Biochemist: The target is a Rieske iron-sulfur protein from Alphaproteobacteria, possibly a single domain of it: MSAAPAPGTVLGRLDALEDGKGKVMHGGPGGTFVVRSGDEAFAWRNLCPHAGMPLAMPDGRVLVHQGQNIVCPVHGASFDVRSGACTGGPAAGDELTAVPVDVVNGEIIVR

The starting binder is an antibody Fv, numbered sequentially along each chain: VH: QITLKESGPTLVKPTQTLTLTCTFSGFSLDTSGVGLSWIRQPPGKALEWLALILYLDVKVNNPSLKSRLTVTKDTSKNQVVLTMTNMDPVDTATYYCARIDYEEGSDYWGQGTLVTVSS VL: DIQMTQSPSSLSTSVGDRVTITCRASQGINNRVAWYQQKPGKAPKLLIYEASKLHSGVASRFSGSGSGTDFTFTISSLQPEDVATYFCQQRWFIPFTFGQGTKLEIK

Predicted structure:
């Protein structure tokens, strides 16, 4: 598992993401993914809290249902895009590990 | 009691589209942590995972086949349908559907249906 | 894709013998391995999940162990009805790949 990105790290540009979509943007498959919601970005470690497997697809896409729920393609656990809290499936009571970010001049930057 | 059964054509010509139906009972695809997958086995060869469908209508295809595969469900009929385009003789295999449990994996399988692709 | 390499590809042994089959993953997959039994003309049957847990209704002579990249499946005392092909599968990352199988026969 890659180390969490340090404060000040630029993960990428907001316009590289479609609204309501997500993808890995730093550190490859074992790194950090970002989900776009309007002009905001929410970044999370690419690690399912239930069993430790990556959440992203092999091509780096992160499955997001209706812009609201991140869904693990391995076992169907779902997580709220904004809070990272489990919203369904086998990871009840668990949450994603946050990578707090800001969007500054169209860039997604780790706090 | 959990059961699954594959149905569809057993002979398909090259370039045609294969449509297989999995009819199941004893579980619901609306249950979190439960899904249904398609797996195939060419004669005498290893099993190959093709696709799955999970709760919240999540659908995932094997990347090597992604543009050829479509999975849909009909919850009123307890059916899942696999569509595979541009069939080729190398796609000759026994096709299975299986229930996915989040912990155990493919824990209940249908009997399989052999699909032969030839001119 | 994560490759699962099984060994041996076939083996022939006697009733009552201990059987060991191994599976190696091309990268770490924690304990996300399942083992299946497939008899000729039949669908695979799940035996072991999460590397070491017995699926409901499976005889206690079957067991599994390992984590990371190296996994072992064991039949403690081979029975005539255990003649089959055995497969491992990783369930860590898509696509969920299978080993090539080990054909088990009785001498």
């Amino acid at each position: 598992m890659s180390a969490a990105p340090a404060p000040g790290t630029v993960l990428g540009r907001l316009d590289a993401l479609e609204d309501g979509k997500g993808k890995v943007m730093h550190g490859g498959p074992g790194g950090t993914f970002v989900v776009r919601s309007g002009d905001e970005a929410f970044a999370w470690r690419n690690l399912c809290p239930h069993a430790g497997m990556p959440l992203a697809m092999p091509d780096g896409r992160v499955l997001v249902h209706q812009g609201q729920n991140i869904v693990c393609p391995v076992h169907g656990a779902s997580f709220d895009v904004r809070s990272g809290a489990c919203t369904g499936g086998p990871a009840a009571g668990d949450e994603l590990t946050a990578v707090p970010v800001d969007v500054v001049n169209g860039e997604i930057i780790v706090r | 009691q959990i059961t699954l059964k594959e149905s569809g054509p057993t002979l398909v010509k090259p370039t045609q589209t294969l449509t297989l139906t999995c009819t199941f009972s004893g579980f619901s695809l609306d249950t979190s942590g439960v899904g249904l997958s398609w797996i195939r086995q060419p004669p005498g060869k290893a099993l190959e995972w093709l696709a799955l469908i999970l709760y919240l209508d999540v659908k995932v295809n094997n990347p090597s086949l992604k543009s050829r595969l479509t999975v849909t469900k009909d919850t009123s009929k307890n059916q899942v349908v696999l569509t595979m385009t541009n069939m080729d003789p190398v796609d000759t295999a026994t096709y299975y559907c299986a229930r996915i449990d989040y912990e155990e994996g493919s824990d209940y399988w249908g009997q399989g249906t052999l699909v032969t692709v030839s001119s | 894709d994560i490759q699962m390499t099984q060994s041996p590809s076939s083996l022939s042994t006697s009733v009552g013998d201990r059987v060991t089959i191994t599976c190696r993953a091309s990268q770490g997959i924690n304990n996300r391995v399942a083992w299946y039994q497939q008899k000729p003309g039949k669908a695979p049957k799940l035996l072991i999940y999460e590397a070491s847990k017995l699926h409901s209704g499976v005889a206690s002579r079957f067991s599994g162990s390992g984590s990371g990249t190296d996994f072992t499946f064991t039949i403690s005392s081979l029975q005539p009805e255990d003649v089959a092909t055995y497969f491992c599968q990783q369930r860590w990352f898509i696509p969920f790949t299978f080993g090539q199988g080990t054909k088990l026969e009785i001498k």

Where does it sit?

Structural biologist: On a site made mostly of loops. VL CDR3 covers target M53, P54, P58, P73 and V74, while VH reaches target H65, V71, H75, G89 and P90. All structures are computed, and each edit's effect is inferred from the modelled interface rather than measured.

Biochemist: Each step starts from the baseline, the best design so far. What does VH L56N do in CDR2?

Structural biologist: Predicted affinity holds about level, so leucine stays. Leucine rests against target H65 and hydrogen-bonds to it through its own backbone. Asparagine exchanges that for a bond to the backbone of target G76, which VH Y55 now also touches, apparently an even trade.

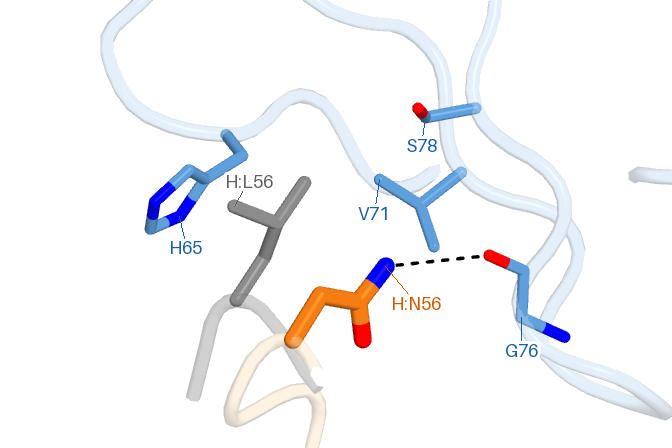
VH L56N, with the old side chain gray, the new one orange, and target H65, V71, G76 and S78 blue. Throughout, dashed lines are the polar contacts of just the one model drawn; the text counts only contacts that most of the models share.

Biochemist: And VH L56S?

Structural biologist: It underperforms in silico and is dropped. Serine may be too short to replace leucine's packing on target H65, but the pose is too uncertain to tell.

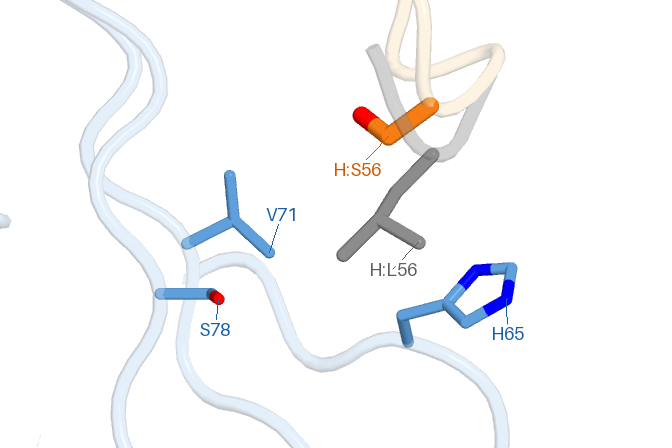
VH L56S laid onto the earlier design's pose, near target H65, V71 and S78.

Biochemist: What about VH Y102R in CDR3 with VL R32K in CDR1?

Structural biologist: Predicted affinity falls, so neither is kept. In the baseline, the tyrosine lies against target H75 and P90, and the arginine against target M53. The variant has no reliable pose, and neither edit can be blamed alone.

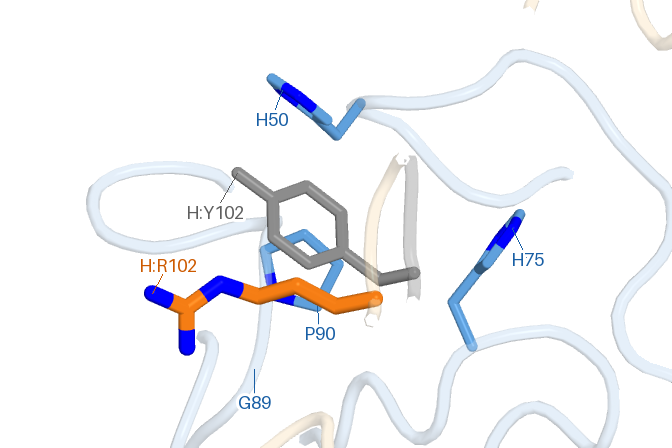
VH Y102R near target H50, H75, G89 and P90.

Biochemist: How does VL F96Y fare in CDR3?

Structural biologist: It is predicted to destabilize the complex, so phenylalanine remains. That ring contacts target V74, where an added hydroxyl might lack a polar partner, though no dependable pose confirms this.

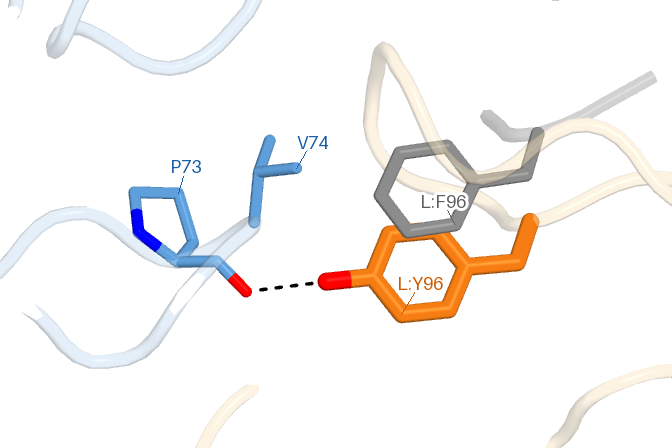
VL F96Y beside target P73 and V74.

Biochemist: And VL R32Q?

Structural biologist: Predicted affinity rises, giving a new baseline. Glutamine retains arginine's packing on target M53 and adds a hydrogen bond to target H75, which its shorter, neutral side chain may suit better. VL N30 and R91 also gain bonds to the target backbone, at A51 and V74 respectively.

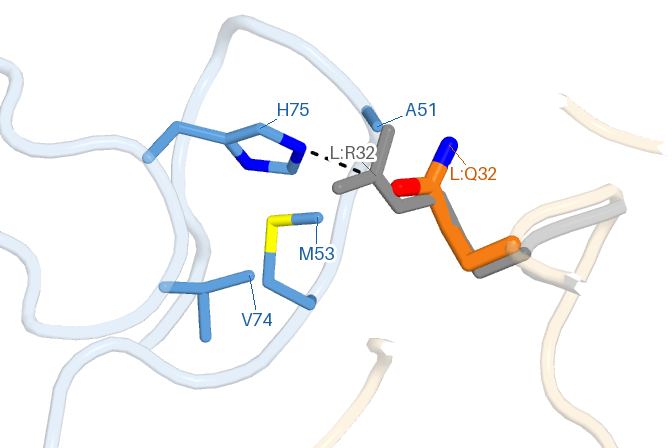
VL R32Q with target A51, M53, V74 and H75.

Biochemist: What comes of VH L56I?

Structural biologist: It ties in silico, and the baseline stands. Isoleucine preserves the target H65 contacts and reaches target V71, while VH L54 shifts from target P73 to G76. The two hydrophobic isomers seem interchangeable here.

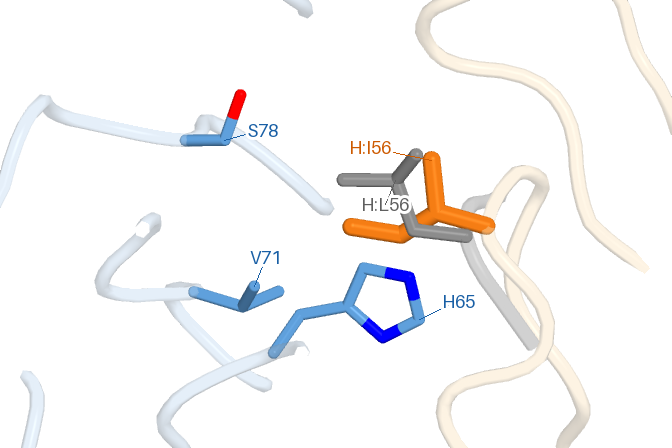
VH L56I near target H65, V71 and S78.

Biochemist: And VH L54W, in the same loop?

Structural biologist: This edit is predicted to stabilize the complex and is carried forward. Leucine simply leans on target P73. Tryptophan spreads over target P73, H75 and G76 and hydrogen-bonds to the P73 backbone, plausibly because indole combines a broad face with an NH donor. VH Y55 also gains a bond to the target G89 backbone.

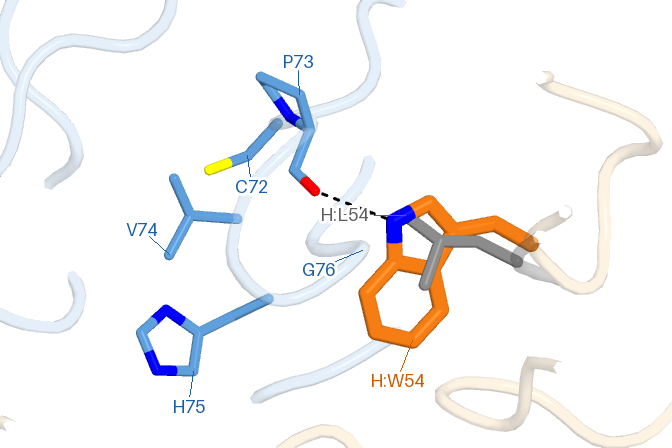
VH L54W alongside target C72 through G76.

Biochemist: What does VH L56Q do?

Structural biologist: It outperforms the baseline in silico and replaces it. Glutamine keeps the backbone bond to target H65, trades packing on target H65 and N69 for V71, and bonds to the target G76 backbone, although VH Y55 loses a bond to target S78. Its length may let it combine bonds that leucine and asparagine make separately.

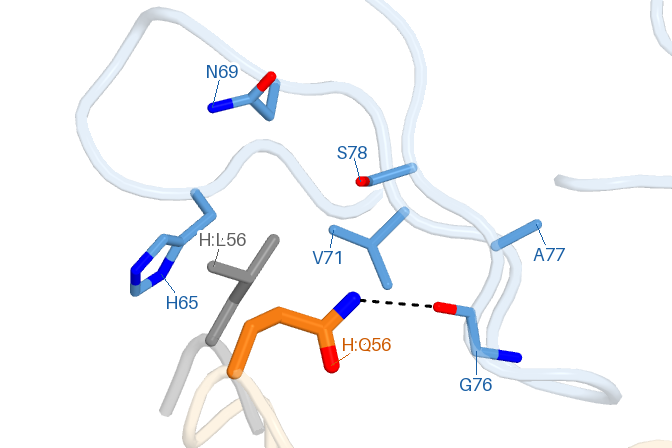
VH L56Q among target H65, N69, V71, G76 and S78.

Biochemist: Suppose a step pairs VH S32Y in CDR1 with VH L52F in CDR2?

Structural biologist: Predicted affinity falls sharply, and both are discarded. The baseline serine bonds to the target G89 backbone, while the leucine only grazes target P73. The rings may crowd the interface, but the pose is uncertain and their effects cannot be separated.

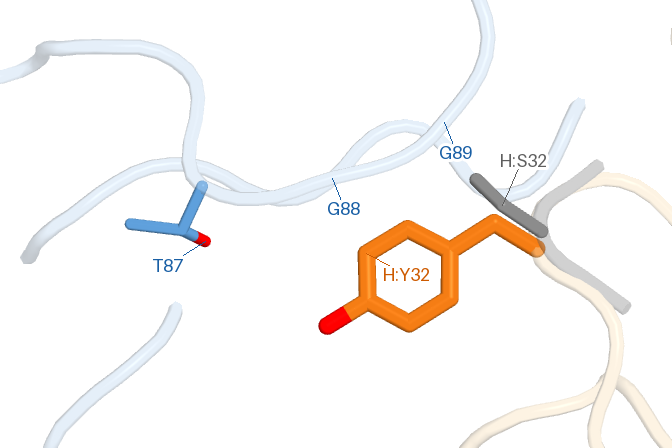
VH S32Y beside target T87, G88 and G89.

Biochemist: And VH Y102G?

Structural biologist: Predicted affinity rises, so glycine joins the baseline. Tyrosine's backbone bond to target H75 disappears, and its packing on target H75 and P90 dwindles to a light touch, while VL Q32 gains contact with target A51. These contacts do not readily explain the gain; removing bulk may let neighboring loops settle.

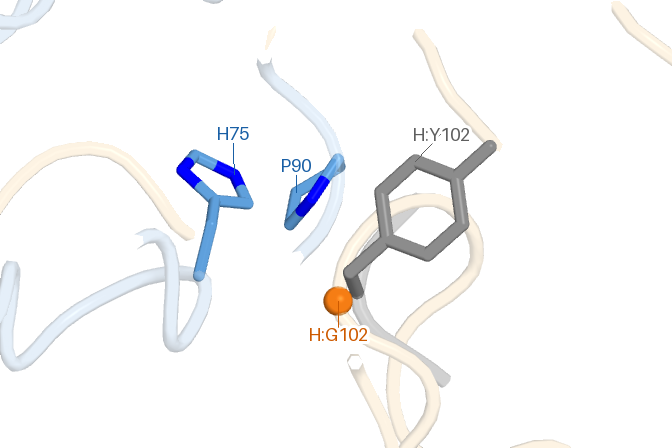
VH Y102G near target H75 and P90.

Biochemist: What happens with VH W54F?

Structural biologist: It underperforms by a wide margin in silico, so tryptophan stays. Phenylalanine covers target P73 through G76 but cannot donate the hydrogen bond to P73, and VH Q56 loses its hold on target V71 and G76. Aromatic packing alone appears insufficient.

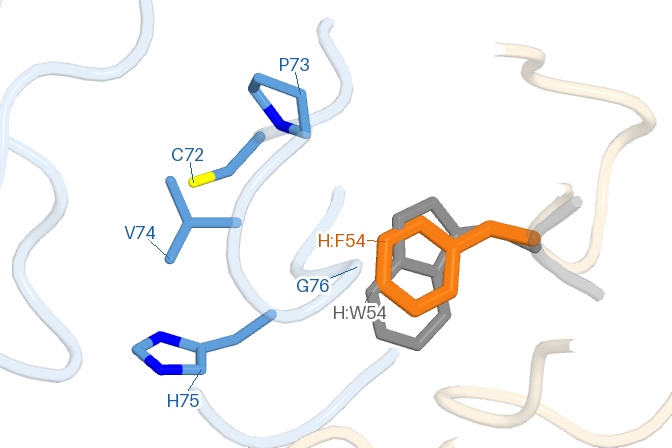
VH W54F alongside target C72 through G76.

Biochemist: And VH G102S?

Structural biologist: Predicted affinity hardly moves, and glycine is retained. Where glycine makes only faint contact, serine bonds to the target H75 backbone and sits against target P90. A small side chain seems tolerated, though its extra contacts bring no clear benefit.

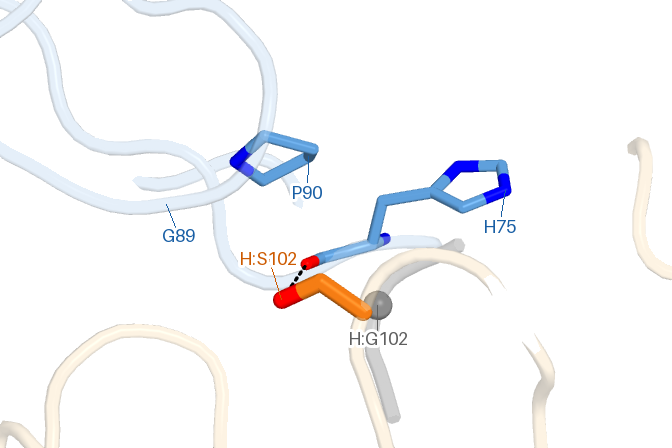
VH G102S with target H75, G89 and P90.

Biochemist: How about VH G33A in CDR1?

Structural biologist: It is neutral in silico and is not adopted. Both residues just brush target G89. VH S32 loses its bond to that residue and VH Y55 its packing on target G76, at no evident cost.

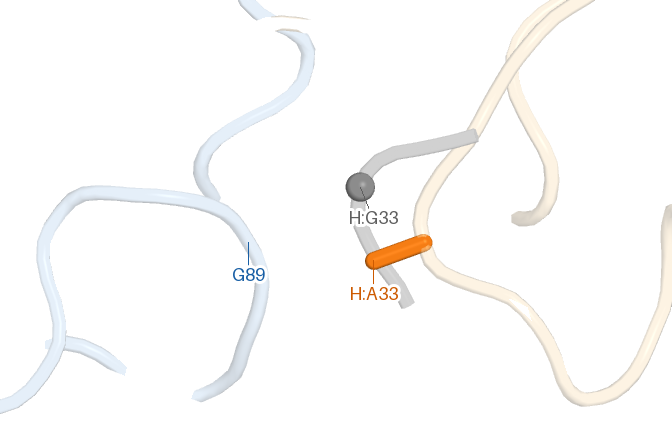
VH G33A beside target G89.

Biochemist: What does VH W54L do on this baseline?

Structural biologist: It is predicted to destabilize the complex greatly and is rejected. Leucine touches target P73 and G76 but lacks tryptophan's hydrogen bond. VH Y55 and Q56 also lose their bonds to target G89 and G76, respectively, suggesting that tryptophan helps position the whole loop.

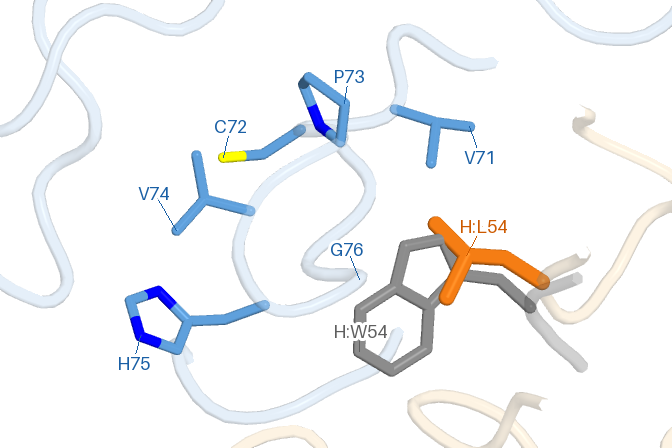
VH W54L alongside target V71 through G76.

Biochemist: And VL N30F in CDR1 together with VL F96L?

Structural biologist: The pair outperforms in silico and becomes the baseline. VL position 30 gives up its bond to the target A51 backbone for a glancing contact. Leucine at VL 96 still meets target V74, and VL I94 now does too. The fit around that valine may be snugger, but neither edit can take the credit alone.

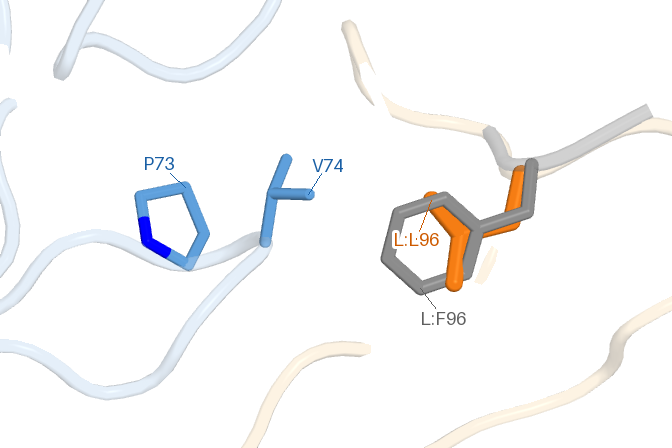
VL F96L beside target P73 and V74.

Biochemist: What about VH G102L?

Structural biologist: Predicted affinity falls, leaving glycine in place. Leucine presses against target H75, A77, G89 and P90, a surface that glycine only skims. As with tyrosine, bulk here may cost more than the contacts return.

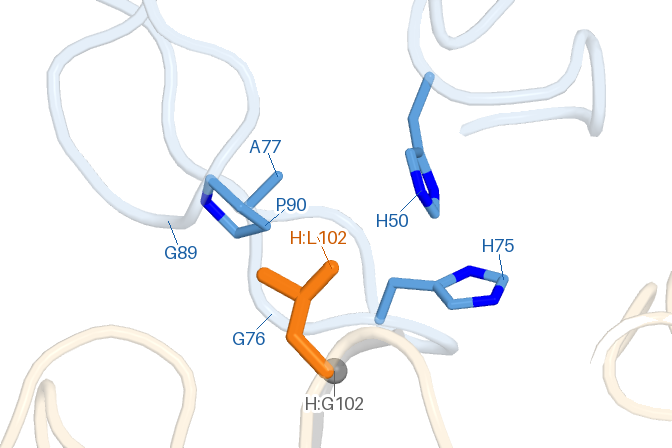
VH G102L among target H75, A77, G89 and P90.

Biochemist: And VH G33D?

Structural biologist: Predicted stability is about the same, so the baseline holds. Unlike glycine, aspartate nestles against target G89 and bonds to its backbone. However, VH S32 loses its own bond there and VH Y55 stops packing against target G76, so the changes may cancel.

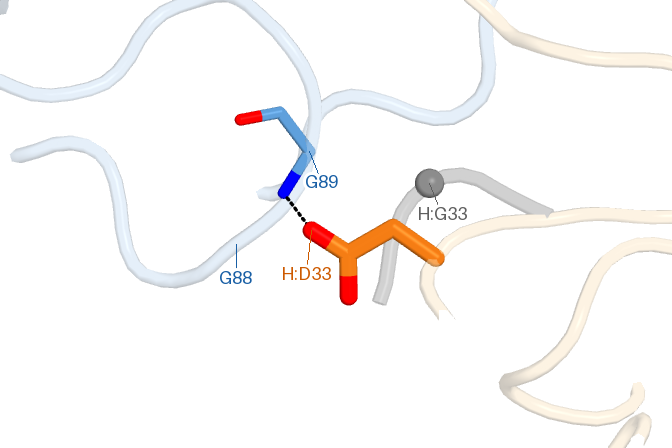
VH G33D beside target G88 and G89.

Biochemist: Which design comes out best overall?

Structural biologist: The one carrying VH L54W, L56Q and Y102G with VL N30F, R32Q and F96L. It far outperforms the start in silico, with a confidently predicted interface: VH: QITLKESGPTLVKPTQTLTLTCTFSGFSLDTSGVGLSWIRQPPGKALEWLALIWYQDVKVNNPSLKSRLTVTKDTSKNQVVLTMTNMDPVDTATYYCARIDGEEGSDYWGQGTLVTVSS VL: DIQMTQSPSSLSTSVGDRVTITCRASQGIFNQVAWYQQKPGKAPKLLIYEASKLHSGVASRFSGSGSGTDFTFTISSLQPEDVATYFCQQRWFIPLTFGQGTKLEIK

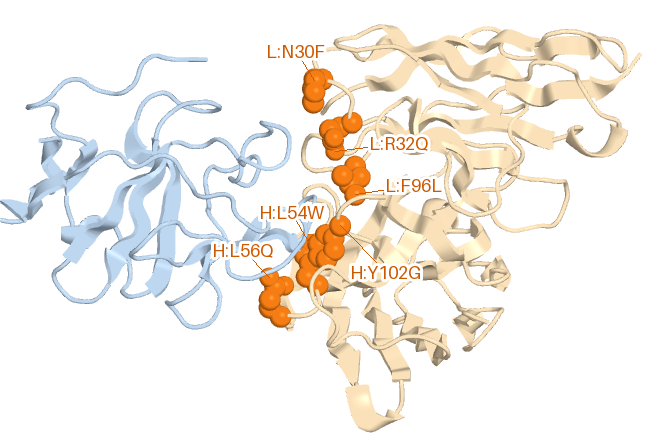
The whole final complex, with the target pale blue, the binder pale orange, and side chains that differ from the start as orange spheres.

Biochemist: So what does this target want from a binder?

Structural biologist: The predictions favor hydrogen bonds to its exposed backbone, surrounded by hydrophobic packing. The clearest preference is tryptophan at VH 54, bonding to target P73. Glutamine is favored at VH 56, bridging target H65 and G76, and at VL 32, reaching target H75. VH 102 does best small, as glycine or serine, while VH 33 tolerates alanine or aspartate.

Around these, VH V58 and V60 and VL W92, F93, I94 and L96 cover the target's prolines, methionines and valines, and VH S32 and Y55 bond to target G89, although most of these positions are never varied alone.

The predictions argue against leucine or phenylalanine at VH 54, serine at VH 56, bulk at VH 102, tyrosine at VL 96, and aromatic rings at VH 32 and 52 together.